Mutating a nanobody against a Mucilaginibacter AIG2-like protein

The starting design is a 121-residue nanobody set against a gamma-glutamylcyclotransferase AIG2-like domain-containing protein from Mucilaginibacter. All structures and outcomes here are computed predictions, and real binding may differ.

Target: MEYLFVYGTLLKHFNHKARQPVEEHLQFISNATVKGALYDLGNYPGYVEKEPGEVKGEIYLISEIDKVFEVLDVYEGLFNDDPEYIRNKIAVQLPGGEEIESWIYTFRQQLRPEHKRIIDGDYIAYVNKG

Starting design: QVQLVESGGRLVQTGGSLRLSCAASGDTFSISVMGWFRQAPGKEREFVAAIARLLGVTYYADSVAGRFTISRDNAKNTVALQMNSLKPEDTAIYYCAAGVLRRPRRGRRYWGQGTQVTVSS

Structure prediction before any mutation:
Amino acid sequence: MEYLFVYGTLLKHFNHKARQPVEEHLQFISNATVKGALYDLGNYPGYVEKEPGEVKGEIYLISEIDKVFEVLDVYEGLFNDDPEYIRNKIAVQLPGGEEIESWIYTFRQQLRPEHKRIIDGDYIAYVNKG
Amino acid sequence: QVQLVESGGRLVQTGGSLRLSCAASGDTFSISVMGWFRQAPGKEREFVAAIARLLGVTYYADSVAGRFTISRDNAKNTVALQMNSLKPEDTAIYYCAAGVLRRPRRGRRYWGQGTQVTVSS
């Protein structure tokens, strides 16, 4: 089984058009969290794994992995010459304490001074305050 | 493992149209996306357009949206770029690219040799 954890513009709340071609291949499982930090990169957030903190998001079961990622990888810029993100696996914390391994898009460029930390790791709450 | 051959670059007048083609050979089943980048003299290479293999979803840079159309023939392993309403700013070497994006690292990409497009006034 393959899972996708999302924490930013791909959250169901935003209903981003990038989800539309692959929506039938993403089954919502639950809200979930990952260890790490979340940053505001301008008009979208970035997850940084090797920092203390907690990031809130949603975990989905993927039924057609090649179809899903050929779309989402391009949306996330992985086809570009100098991608801001990579796609990797991390441990996701479910409500009730279970961990599962999931795919995530992780920010891998150098953070800059204008990149503000989203302290509570909650992108929906962050965008709603602004 | 994947070889890409572009064709169709030439000199064209402002406002004109041009169609580029790119043929892929080798291990083509591993390709998840094909597309075009361009590089003008003294500038960094920039993304132009891409098309996903299975679902056919297309992507365009803002600078070409509405003027360029990418298409793919999976049976022939080719991708084409129809360029309309060309401007002098579109002058560049156009590179075909193919990506294997299912790996857990930065995407693996293959490049063609490039084809020159020159838009004159």

Residues are numbered sequentially along each chain, not by an antibody scheme. The binder's CDR2 lies along a target helix running from D66 to Y75, with its backbone hydrogen-bonded to E70. The binder's V33, F37, A50 and A97 gather around F79 in the target loop that follows, while its R45 and R109 form salt bridges with that loop's D81. CDR3 also reaches the target's R87. Each mutant is built on the running best, initially the starting design.

The binder's A52, in CDR2, rests against the target's E70. Is A52→R predicted to help, hurt or be neutral? It hurts badly, and no reliable bound arrangement emerges. Although arginine could in principle pair with glutamate, there is probably no room for so long a side chain where CDR2 meets the helix.

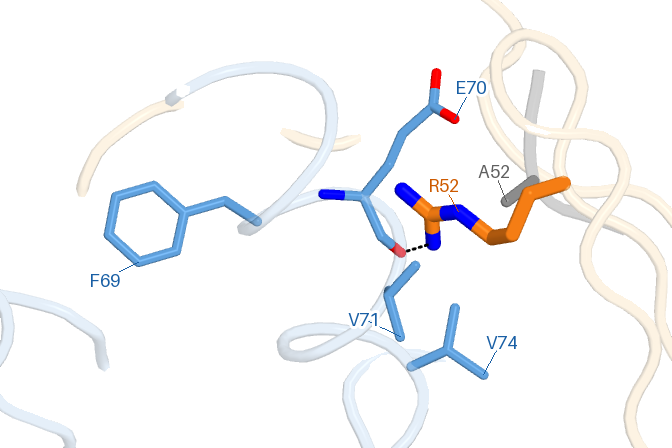
A52→R, with the old side chain in gray, the new one in orange and the target's F69, E70, V71 and V74 in blue. In every panel, a dashed line is a polar contact in that particular model; the text follows the consensus of the predictions, so the two can differ.

In CDR2, V57 touches the target's P21 and V71, while Y59 hydrogen-bonds to the V71 backbone and touches V74. In CDR3, A97 meets the target's F79. Which better describes V57→M + Y59→W + A97→L, a stronger predicted binder than the running best or a weaker one? A much weaker one. M57 keeps the same partners and W59 lies against V71 and V74, but L97 has no lasting contact, and the binder's F37 and A50 lose F79. Added bulk may unseat the target loop, though no single mutation can be blamed.

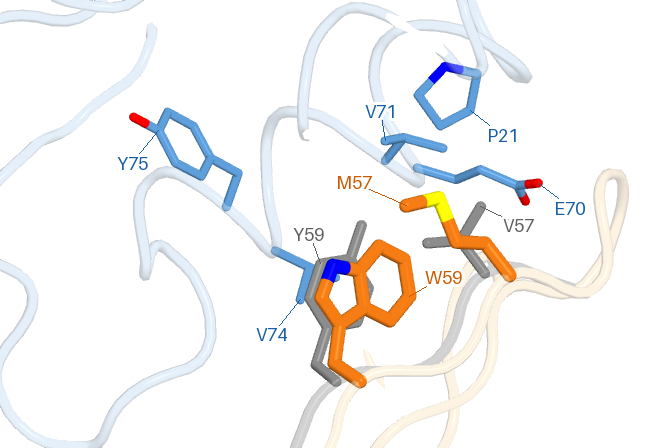
Y59→W and V57→M beside the target's P21, E70, V71, V74 and Y75.

Would A97→T alone, replacing the alanine against the target's F79, be expected to bind less well than the running best? Yes, less well. T97 loses that contact, although the binder's R105 gains a backbone hydrogen bond with the target's R87. Even a modestly larger, branched side chain seems to fit poorly here.

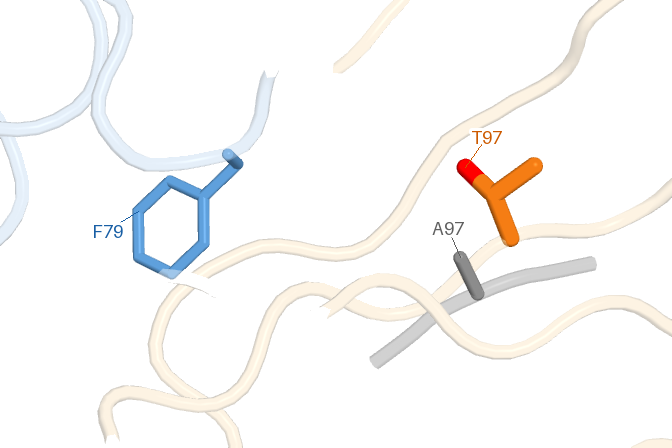
A97→T beside the target's F79.

R53, in CDR2, hydrogen-bonds to the target's E70 through its backbone. Does R53→I gain or lose predicted affinity? It gains affinity and becomes the running best. I53 keeps the backbone bond, while the binder's R109 loses one to the target's N80, so the contacts do not explain the gain. Isoleucine may favor a useful loop shape.

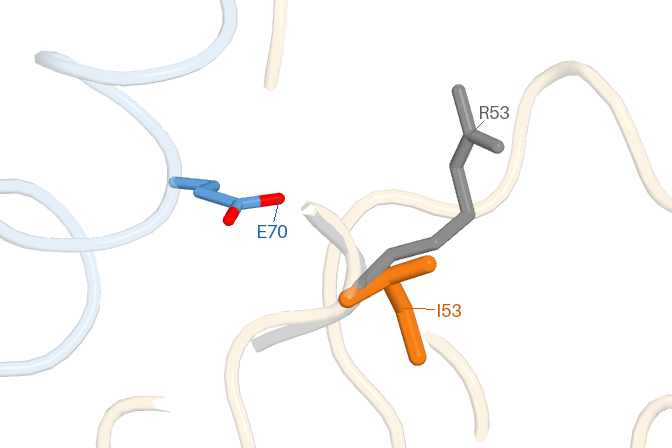
R53→I beside the target's E70.

V33, in CDR1, touches the target's V74 and F79. Is the binder with V33→A predicted to be weaker or stronger? Weaker. A33 reaches F79 but not V74, and new contacts from the binder's Y59 and R109 do not compensate. Valine probably fills a hydrophobic space between the target's helix and loop that alanine leaves partly empty.

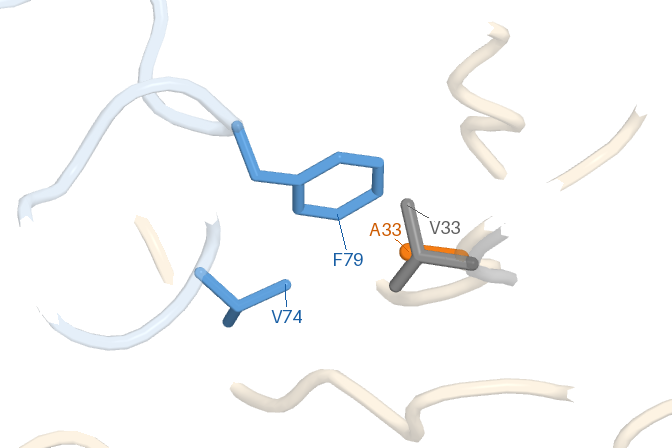
V33→A beside the target's V74 and F79.

L101, in CDR3, lies against the target's D73 and F79, and its backbone bonds to R87. How does L101→W rate in the prediction: helpful, harmful or neutral? About neutral, and it is not kept. W101 touches L78 and F79 but gives up D73 and R87, apparently an even trade.

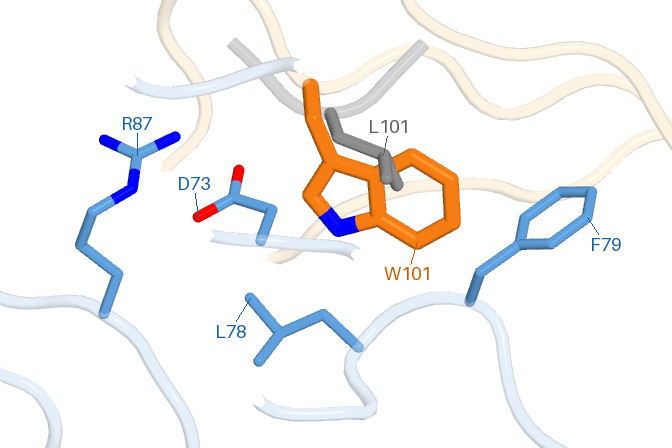
L101→W beside the target's D73, L78, F79 and R87.

R106, in CDR3, only grazes the target's P83 and I86. Is the R106→L mutant a stronger predicted binder or a weaker one? Neither; it is roughly equivalent and is not kept. L106 finds no consistent partner, and the arginine probably contributes little in this version of the loop.

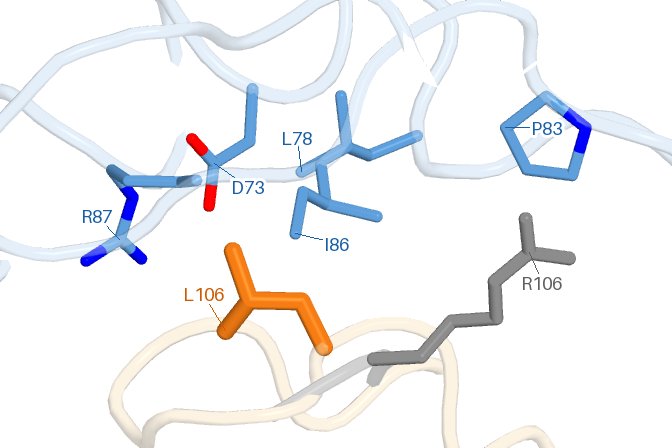
R106→L beside the target's D73, L78, P83, I86 and R87.

The binder's Y59 touches the target's V74 and hydrogen-bonds to the V71 backbone. Would Y59→F be expected to bind less well? No, it would bind better, and it becomes the running best. Without the hydroxyl, the ring settles against V71, V74 and Y75. This hydrophobic patch seems to reward close nonpolar contact more than the hydrogen bond.

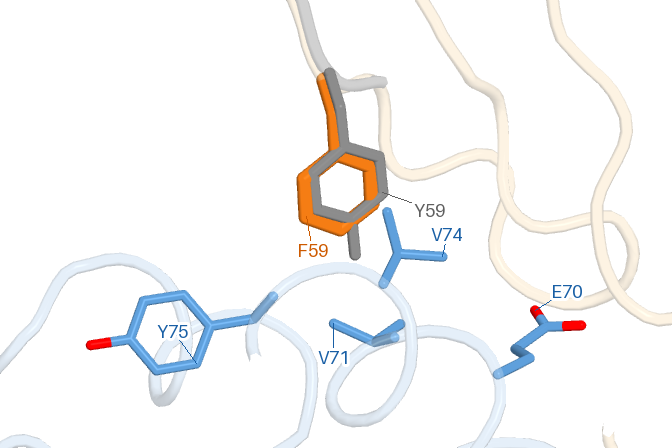
Y59→F beside the target's E70, V71, V74 and Y75.

With F59 in place, the binder's V33 still touches the target's V74 and F79. Does V33→A gain or lose predicted affinity in this setting? It loses affinity again. A33 misses V74, and among other shifts the binder's R109 trades its salt bridge to the target's D81 for a bond to that residue's backbone. The loss common to both attempts, V74, supports a space-filling role for valine.

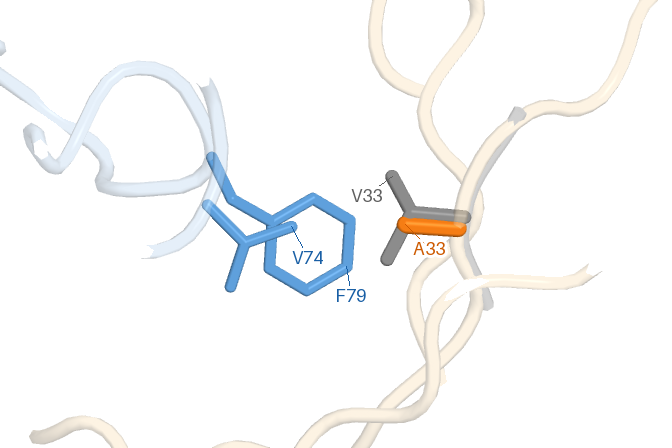
V33→A beside the target's V74 and F79.

In CDR3, G99 just brushes the target's F79, the L101 backbone bonds to R87, and P104 rests on the target's R87 and W103. Weaker or stronger in the prediction: the binder with G99→Y + L101→R + P104→A? Neither, so the running best stands. Y99 meets F79 and A104 keeps W103, while the binder's V33 and F47 gain contacts with E70 and F79 respectively. However, R101 sits near the target's positively charged R87, and repulsion may cancel any benefit.

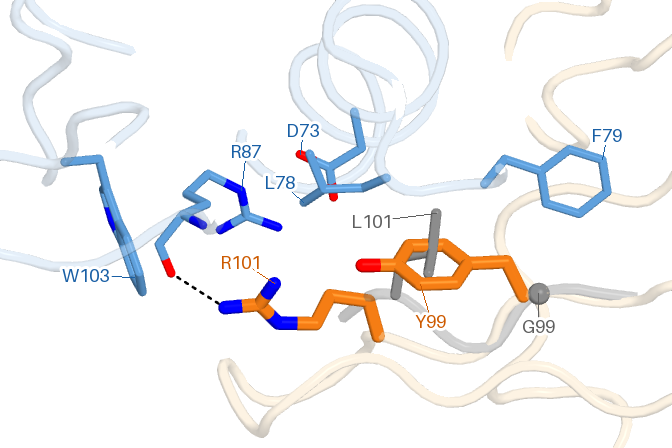
L101→R and G99→Y beside the target's D73, L78, F79, R87 and W103.

The binder's R105 has no stable partner, while G99 skims the target's F79 and P104 touches its R87 and W103. Is G99→Y + P104→A + R105→E predicted to help, hurt or be neutral? It helps, and all three mutations enter the running best. Y99 hydrogen-bonds to the target's D73 and lies against D73, L78 and F79, while A104 makes only faint contact. E105 touches the target's I86, pairs backbone to backbone with R87 and forms a salt bridge with R108. An acid plausibly suits this basic patch. Compared with the previous mutant, the advantage could come from adding E105, keeping L101, or both.

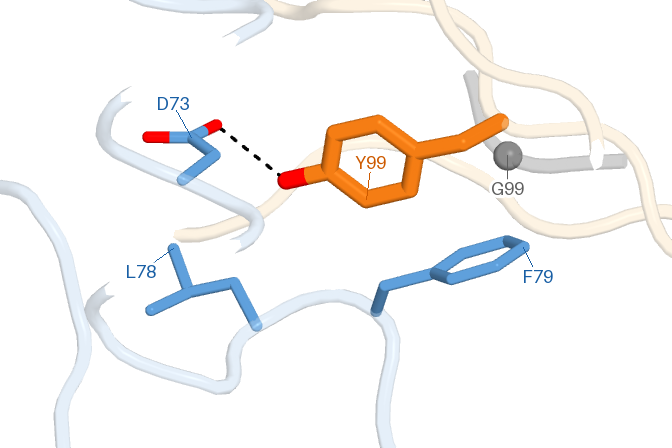
G99→Y beside the target's D73, L78 and F79.

The binder's I53 backbone bonds to the target's E70, F59 covers V71, V74 and Y75, and A97 meets F79. Does I53→G + F59→L + A97→R make a stronger predicted binder or a weaker one? A far weaker one. G53 keeps its bond, but L59 reaches only V74. R97 bonds to the F79 and N80 backbone and forms a salt bridge with D81, while the binder's R45 loses its own bridge to D81 and R106 loses its bonds to that loop. R97 may simply displace existing partners, though a floppier CDR2 or the lost ring could also be responsible.

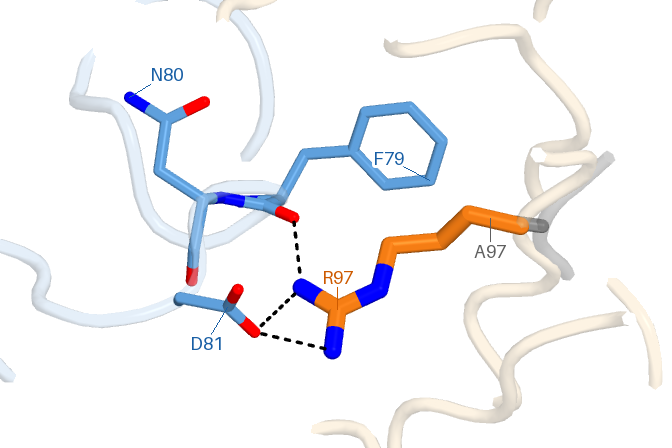
A97→R beside the target's F79, N80 and D81.

The binder's Y99 hydrogen-bonds to the target's D73 and touches D73, L78 and F79. Would Y99→I be expected to bind less well? Yes, less well. I99 retains only F79, and neighboring CDR3 residues lose contacts with the target's I65, D66 and R87. Isoleucine seems too short to span the site and cannot supply the hydrogen bond.

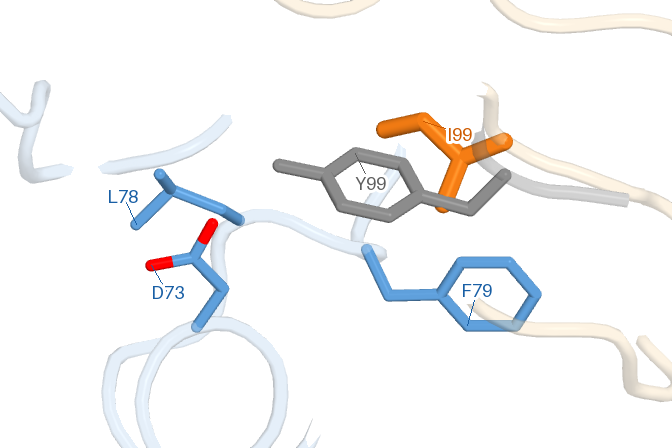
Y99→I beside the target's D73, L78 and F79.

Does Y99→F, at the same position facing the target's D73, L78 and F79, gain or lose predicted affinity? It loses affinity. F99 keeps L78 and F79 but loses D73, and the binder's R106 lets go of the target's L78 and N80 backbone. Since only the hydroxyl is removed, its bond to D73 probably helps anchor CDR3.

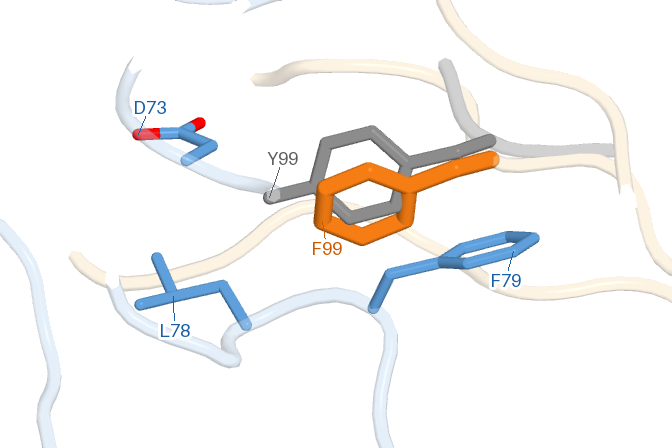
Y99→F beside the target's D73, L78 and F79.

The binder's F59 covers the target's V71, V74 and Y75, and Y99 spans D73, L78 and F79. Its R103 touches the target's I65 and W103 and forms a salt bridge with D66. Is the binder with F59→Y + Y99→G + R103→Q predicted to be weaker or stronger? Weaker. Y59 regains its hydrogen bond but loses Y75, G99 hardly reaches F79, and Q103 holds no partner. The two reversions could account for the loss, so the worth of R103 remains uncertain.

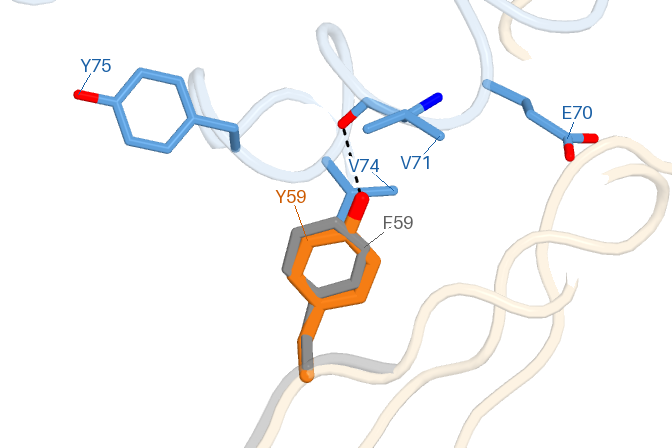
F59→Y beside the target's E70, V71, V74 and Y75.

L54, in CDR2, touches the target's D66, K67 and E70, and its backbone bonds to E70. Is L54→P predicted to help, hurt or be neutral? It hurts. P54 only touches E70, and the backbone bonds from both positions 53 and 54 disappear. Proline has no amide hydrogen to donate, and its ring probably distorts the turn.

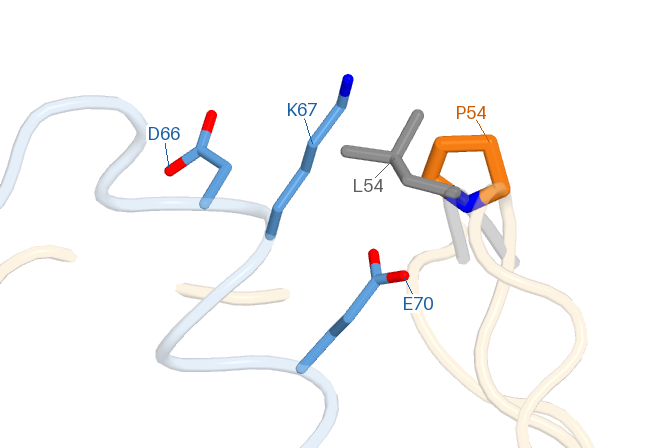
L54→P beside the target's D66, K67 and E70.

The best design overall carries R53→I + Y59→F + G99→Y + P104→A + R105→E. It has a confidently modelled interface and is predicted to bind far better than the start.

Final design: QVQLVESGGRLVQTGGSLRLSCAASGDTFSISVMGWFRQAPGKEREFVAAIAILLGVTFYADSVAGRFTISRDNAKNTVALQMNSLKPEDTAIYYCAAYVLRRAERGRRYWGQGTQVTVSS

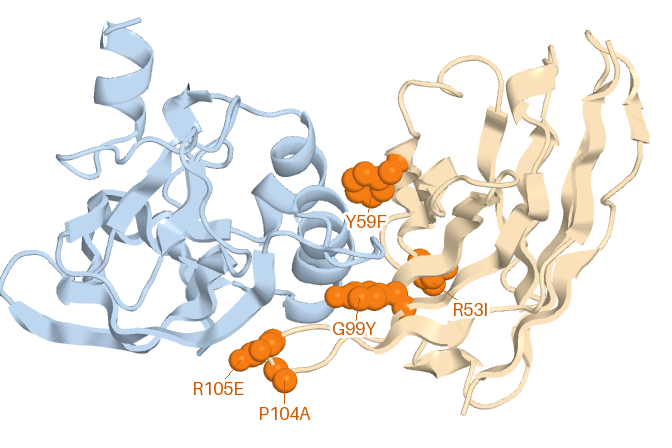
The whole final complex, with the target in pale blue, the binder in pale orange and the side chains that differ from the start as orange spheres.

Along the target's helix, the predictions favor a CDR2 whose backbone at positions 53 to 55 can bond to E70, with small alanine at 52, isoleucine over arginine at 53, and leucine over proline at 54. Binder position 59 does best with a plain phenylalanine ring against the target's V71, V74 and Y75. Around the target's F79, they favor valine at 33 to reach V74, alanine at 97, and tyrosine at 99, whose hydroxyl meets D73.

In the favored design, the binder's R45 and R109 face the target's D81, R103 faces D66, and E105 faces R108, although none of these pairings is tested alone. Positions 101 and 106 tolerate the single changes tried in earlier versions of CDR3. The predictions argue against bulk at 52 or 97, shrinking 33, losing the hydroxyl at 99 and, more tentatively, placing positive charge beside the target's R87.